The target is DNA translocase FtsK from Sphingobium, possibly a single domain of it: MYEGHDGRPEPSRPAPAPTADDAERFTAALSLVVDHQNASTSWLQRQMRIGYNSAQRLIEELERKGVVGPPNHIGKRDVLISAGGQPAIAIATA

The starting antibody Fv, numbered sequentially along each chain, is: VH: QVQLQQSGADLVRPGASVKLSCTASGFTLSNFFIHWVKQRPEQGLEWIGRIDPKSDYTKYAPKFQDKATLTADTSSNTAYLQLSSLTSEDTAVYYCGRGVLMISWGQGTTLTVSS VL: DIVMTQSQKLMSTSVGDRVSITCKASQIINNSLAWYQQKPGQSPKPLIYLATSRNTGVPDRFTGSGSGTDFTLTINNVQSDDLADYFCLQSHSEPFTFGAGTKLELK

In silico complex, binder last:
């Protein structure tokens, strides 16, 4: 019987070693985030058709590698790697 | 598994045009920029340009602005590089790559321009 | 355009040695640098992205280091299978530009 606490509903076990599929997911996530200059977890989830928790783990790994910044006070993250060209700059509204 | 499958080797005459293809499998082409690279033994690797297949927006290196045309067909999951007014200088291996970091490359297409 | 300079065109080494291949950018590119290995008749094989991150399947004897303008690919315990051309790519600004390459050969 797993504990009903929200933290861990199933027994803890070591994460599996990264596979080729895991590496592909990460490189796809990296390319998507940088190409589109979008670090939103929900956006990434929709682009990759994966679960929210999986998308969140990818975003956190991108942060560890310096691709995206930490979440600000509203949970948004900057993309720290340019797309190789001048991104469209959002015009601030008055 | 992610693959970029490029069209086979081609032998063409000077002055002609050629259209090289790069077909994605294991991912949706329109989600990623597709980059094209030219390789010659003595001149090394040169970036030709890239396309956003979703919007058809393209960027080219200045050297290729009048030589190359990048297109994409999202229904066939295929990107294309068209080269015009071929000369012997266009004899090269051409690669496609996925995403700005170019971690995934196609196998290359050898183009030979010969009389 | 950002010029990527690999000052060594050819390096001779022995199995078991440590080799360092350098790449210098003409302006700051932060960590937007990749290293590739290419053997004759083959497409480029990605080794390192983001200056230091090893691609899947690349042995840990390959190490990328540096940031800004000065970058190094280090091969520890060189193997005969490491005979190849090695080149860098900057993806900071379009047009993307490559180093001219460093050929690694065994003595």

All structures and outcomes here come from computed predictions of the interface, and none from measurement.

## Trial 1: heavy-chain 33 and 98, light-chain 56

Heavy-chain F33->N/R98->L with light-chain T56->I is expected to reduce affinity relative to the starting design. Heavy-chain N33 keeps the backbone hydrogen bond to target D35 but loses the ring's packing, and L98 cannot form arginine's salt bridge with target E24. These losses probably outweigh the closer fit of light-chain I56 against target A23.

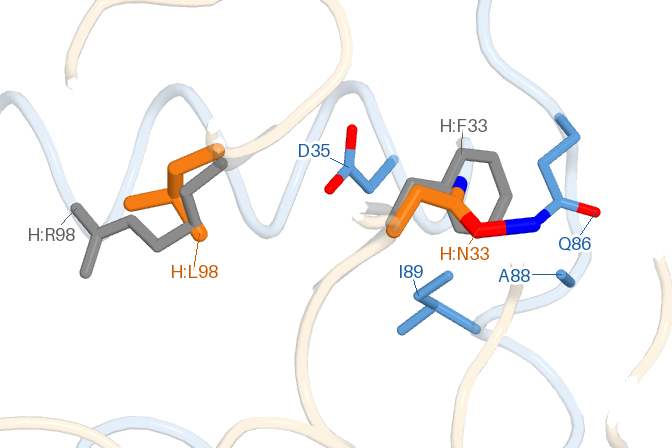
Heavy-chain F33->N/R98->L near target D35, Q86, A88 and I89, with the old binder overlaid on the new pose (old side chains gray, new orange, target blue). Only one of the repeated predictions is pictured each time, with dashes for its possible hydrogen bonds; the text follows the consensus of the predictions, so the two can differ.

## Trial 2: heavy-chain 100, light-chain 32

With heavy-chain V100->I and light-chain S32->F, predicted binding is weaker. In the parent sequence, the CDR-H3 valine rests against target V34 while its backbone bonds to D35, and the serine grazes target I81. Larger side chains may crowd this region, but the variant cannot be placed reliably.

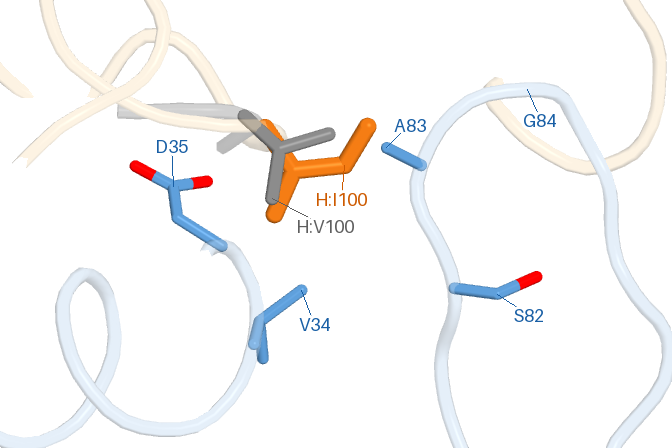
Heavy-chain V100->I beside target V34, D35 and S82 to G84.

## Trial 3: heavy-chain 100 and 101

Heavy-chain V100->D/L101->D is predicted to diminish binding greatly. The original side chains lie against target V34 and L30, respectively. The new arrangement is uncertain, but these hydrophobic partners would probably do little to repay the cost of stripping water from two carboxylates.

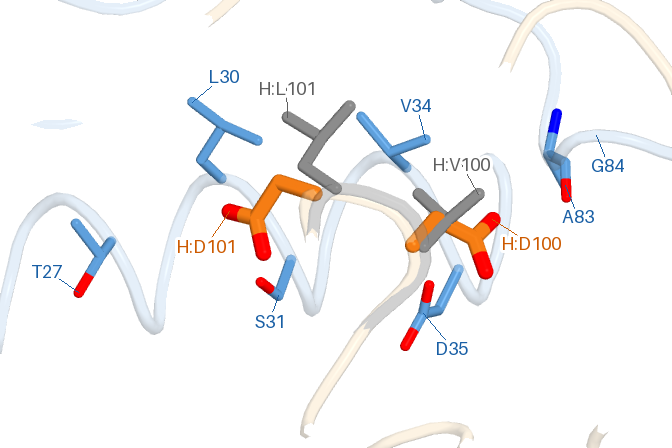
Heavy-chain V100->D/L101->D, overlaid on the earlier pose, near target L30, V34 and D35.

## Trial 4: heavy-chain 33, light-chain 31

Heavy-chain F33->M with light-chain N31->H leaves predicted binding about the same, and the parent sequence stays. Methionine preserves both the packing and the backbone hydrogen bond at target D35, suggesting that a ring is dispensable here. The histidine gives up only faint contacts with target K65 and I81.

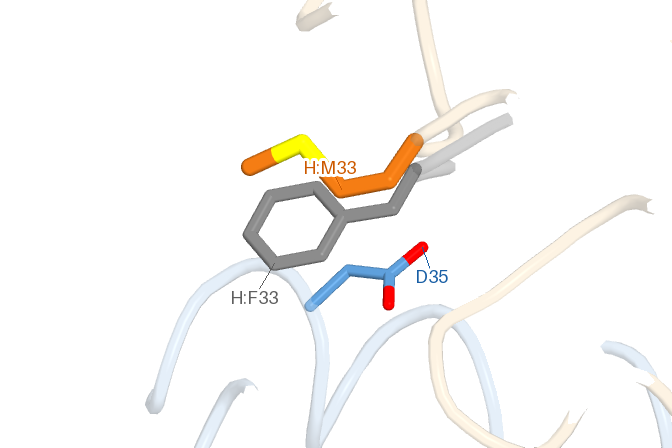
Heavy-chain F33->M beside target D35.

## Trial 5: light-chain 53, 93 and 96

Light-chain S53->R/S93->N/F96->W is expected to reduce affinity. Beforehand, S53 hydrogen-bonds to target K65, F96 rests on target G84, and S93 has no lasting partner. Arginine might repel the lysine, or tryptophan might crowd the target loop, but the modelled complex is too uncertain to tell.

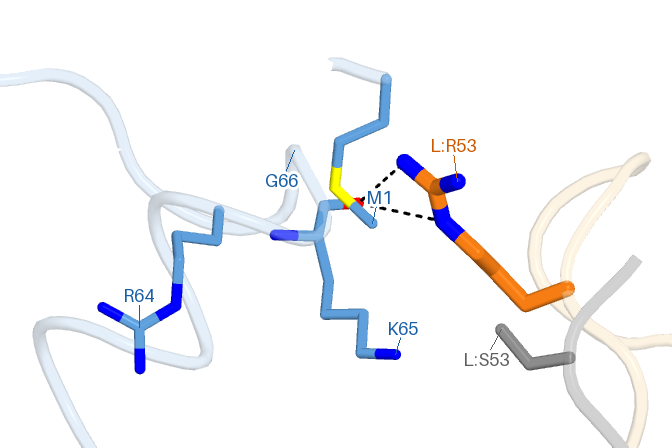
Light-chain S53->R near target R64, K65 and G66.

## Trial 6: heavy-chain 101, light-chain 32 and 49

Predicted binding is far weaker after heavy-chain L101->G with light-chain S32->R/Y49->S. The leucine and tyrosine both cover target L30 in the parent sequence, and the tyrosine also meets target F26. Removing this cover while adding a charge near target I81 plausibly undermines a hydrophobic patch, although no dependable structure confirms it.

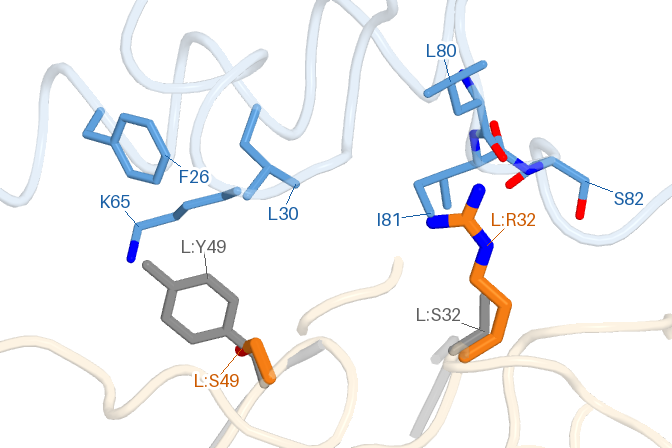
Light-chain S32->R/Y49->S, overlaid on the earlier pose, near target F26, L30, K65 and I81.

## Trial 7: heavy-chain 32, light-chain 56

Heavy-chain F32->I with light-chain T56->R leaves expected affinity essentially unchanged and is not kept. Isoleucine reaches only target L32, where phenylalanine also covers A28 and S31, but the arginine adds a salt bridge to target E24. The binder shifts, gaining a hydrogen bond to target Q47 and exchanging one at D35 for another. Gains and losses appear to cancel.

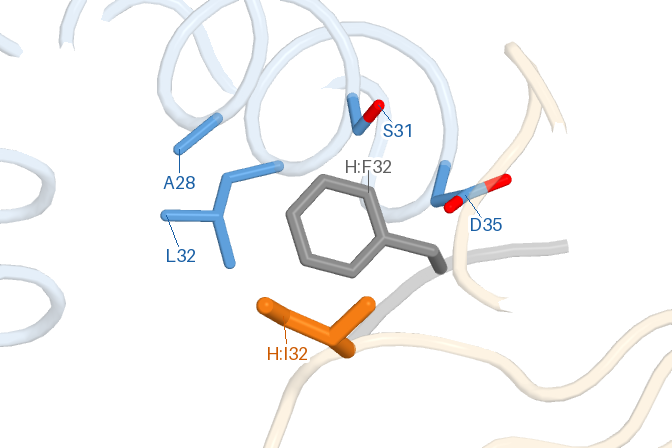
Heavy-chain F32->I beside target A28, S31, L32 and D35.

## Trial 8: light-chain 49 and 56

Light-chain Y49->K/T56->R is predicted to diminish binding. No trustworthy placement emerges, but the same arginine is tolerated in trial 7, which casts suspicion on the lysine. It puts a flexible, charged side chain where an aromatic ring covers target F26 and L30.

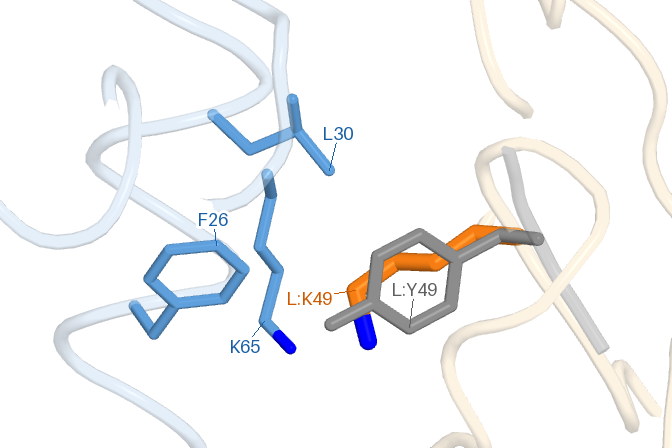
Light-chain Y49->K near target F26, L30 and K65.

## Trial 9: heavy-chain 98, light-chain 93

Heavy-chain R98->G with light-chain S93->Y gives weaker predicted binding, so the starting design remains the parent sequence. The serine has no stable contact to lose, whereas the arginine pairs with target E24. Loss of that salt bridge is the likelier cause, though the variant's geometry is unresolved.

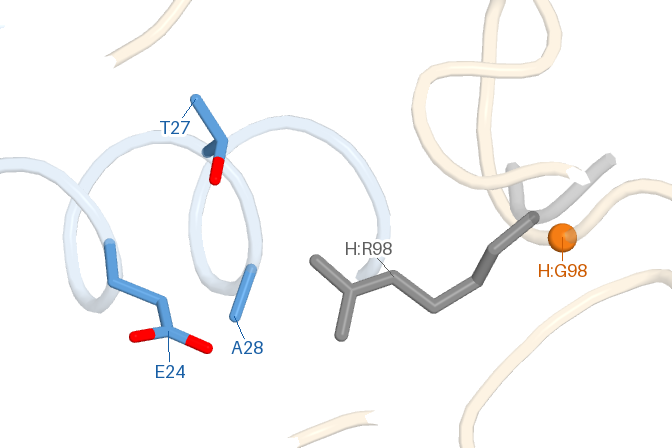
Heavy-chain R98->G near target E24, T27 and A28.

## Trial 10: heavy-chain 55 and 99

Heavy-chain S55->R/G99->T is expected to enhance affinity, and both replacements are carried forward. Glycine only brushes target S31 and D35, while threonine hydrogen-bonds to both and fits against them and V34. This seems to offset losing the heavy-chain V100 contact with target V34 and the light-chain S53 bond to target K65. The arginine finds no steady partner, so its share is unclear.

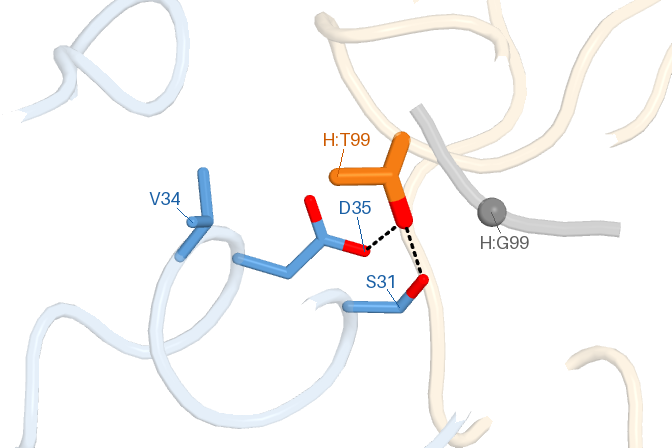
Heavy-chain G99->T beside target S31, V34 and D35.

## Trial 11: heavy-chain 31 and 100, light-chain 30

With heavy-chain N31->L/V100->A and light-chain N30->L, predicted binding is stronger, and this becomes the parent sequence. Heavy-chain L31 retains a backbone hydrogen bond to target H36, and A100 trades valine's contact with target A83 for a backbone bond to D35. Light-chain L30 merely skims target L80.

Elsewhere, heavy-chain F32 gains contact with target A28 and light-chain H92 forms a backbone bond to target S82, while heavy-chain T99 loses part of its hold. The smaller alanine may let CDR-H3 settle differently, but its effect is not isolated.

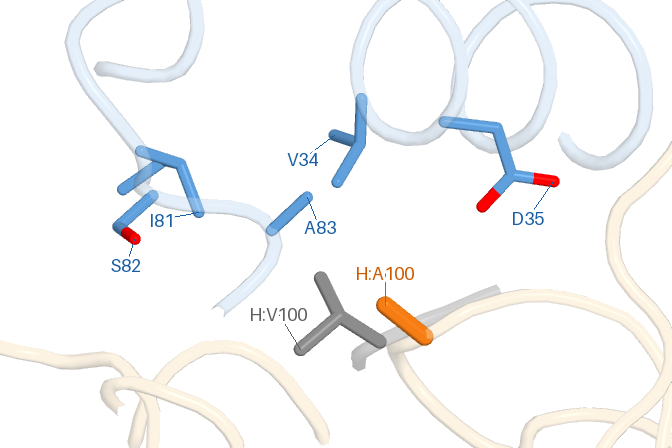
Heavy-chain V100->A near target V34, D35 and I81 to A83.

## Trial 12: heavy-chain 99 and 102

Heavy-chain T99->G/M102->Q is predicted to boost binding and is kept. Restoring glycine sacrifices hydrogen bonds to target S31 and D35. However, where methionine has no steady contact, glutamine hydrogen-bonds to target T27 and lies against T27 and L30, suiting both a polar and a nonpolar neighbor. Heavy-chain L101 also reaches target V34 and I81, though heavy-chain I103 leaves T27 and the bond to target S82 disappears. Glycine's flexibility may help the loop rearrange.

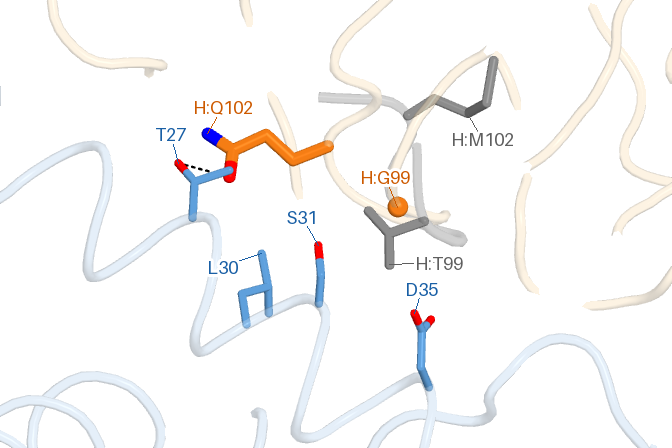
Heavy-chain T99->G/M102->Q beside target T27, L30, S31 and D35.

## Trial 13: heavy-chain 32, 98 and 101

Heavy-chain F32->Y/R98->K/L101->I is expected to reduce affinity. Tyrosine and isoleucine keep their predecessors' partners, but lysine loses the salt bridge with target E24. Positive charge alone therefore seems insufficient, and arginine's longer reach and forked tip may matter.

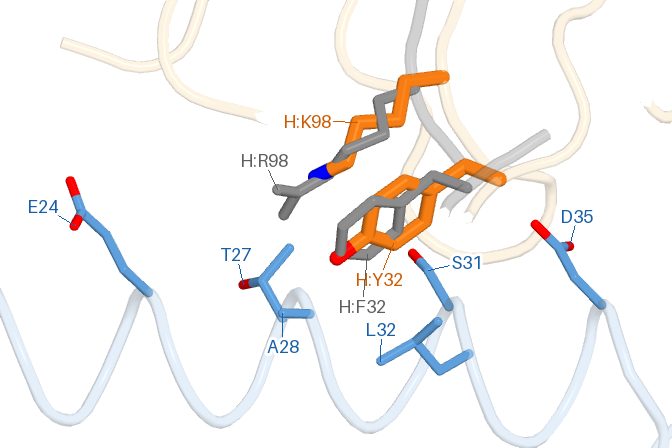
Heavy-chain F32->Y/R98->K near target E24, A28, S31 and L32.

## Trial 14: heavy-chain 52, light-chain 49

Predicted binding is stronger with heavy-chain D52->L and light-chain Y49->W, and both enter the parent sequence. Leucine lies against target D35 and H36, replacing an unengaged aspartate that may have repelled D35. Tryptophan's broader ring keeps target F26 and L30 and adds K65 and V67.

Nearby in CDR-H2, heavy-chain R50 bonds to the backbone of target A83, and K54 and R55 engage target H36, although heavy-chain L101 releases target V34. Either replacement, or both, could explain the gain.

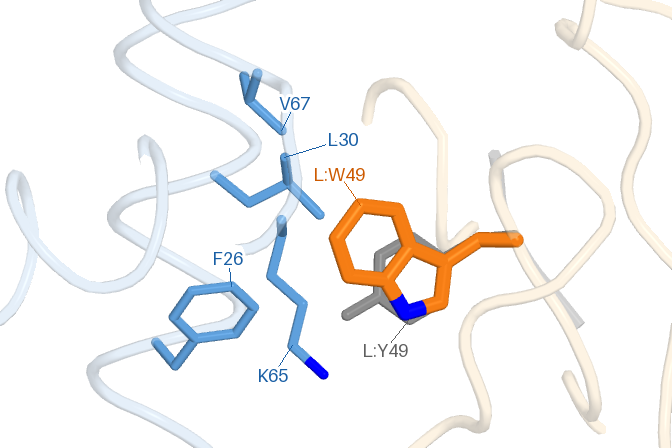
Light-chain Y49->W beside target F26, L30, K65 and V67.

## Trial 15: heavy-chain 33, light-chain 50

Heavy-chain F33->L with light-chain L50->N is predicted to diminish binding sharply. Heavy-chain L33 maintains the contacts with target D35, but the polar asparagine scarcely reaches target I81, against which light-chain L50 sits. The binder shifts, and CDR-H2 loses its bonds to target A83 and H36. This wider disturbance may explain the size of the drop.

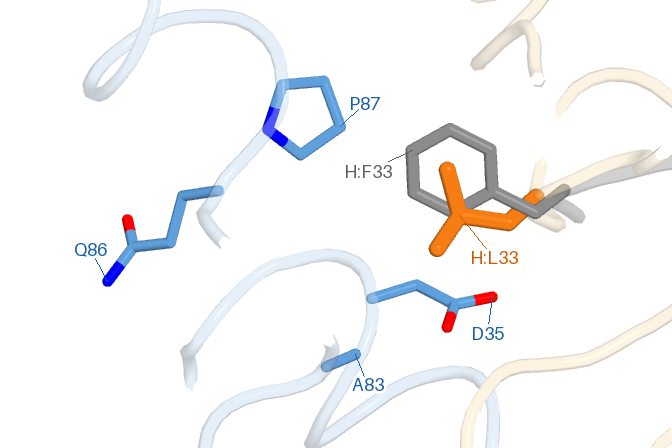
Heavy-chain F33->L near target D35, A83, Q86 and P87.

## The resulting design

The best design comes from trial 14, with a confidently modelled interface and far stronger predicted binding than the start. It carries heavy-chain N31->L/D52->L/S55->R/V100->A/M102->Q and light-chain N30->L/Y49->W.

Its sequence is: VH: QVQLQQSGADLVRPGASVKLSCTASGFTLSLFFIHWVKQRPEQGLEWIGRILPKRDYTKYAPKFQDKATLTADTSSNTAYLQLSSLTSEDTAVYYCGRGALQISWGQGTTLTVSS VL: DIVMTQSQKLMSTSVGDRVSITCKASQIILNSLAWYQQKPGQSPKPLIWLATSRNTGVPDRFTGSGSGTDFTLTINNVQSDDLADYFCLQSHSEPFTFGAGTKLELK

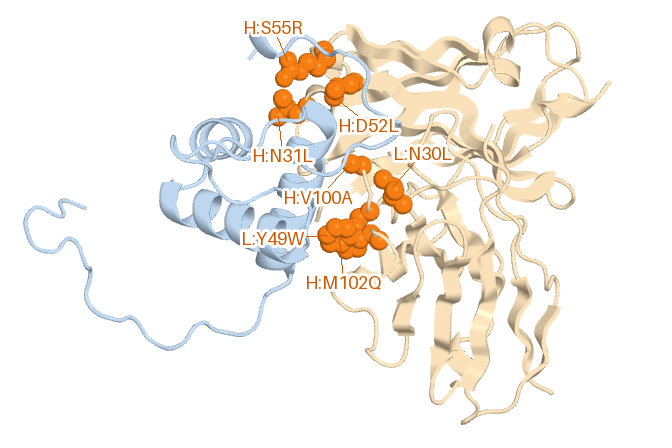
The whole final complex, with the target pale blue, the binder pale orange and side chains that differ from the start as orange spheres.

## What this target wants

Because every trial combines replacements, preferences at single positions are inferences. The predictions favor hydrophobic cover over target F26, L30, V67 and I81, supplied by a large aromatic at light-chain 49 and leucines at light-chain 50 and heavy-chain 101.

Along the target helix from E24 to H36, they favor heavy-chain arginine at 98 for the salt bridge, glutamine at 102 for target T27, and small residues at 99 and 100. Nonpolar side chains suit heavy-chain 32, 33 and 52, while backbone hydrogen bonds from heavy-chain 31 and 33 hold target H36 and D35. Heavy-chain R50 and R55 add polar contacts, and light-chain F96 rests on the target loop at A83 and G84.

The predictions disfavor variants that replace heavy-chain R98, even with lysine, put acids at heavy-chain 100 and 101, or exchange the packing side chains at light-chain 49 and 50 for small polar or charged ones.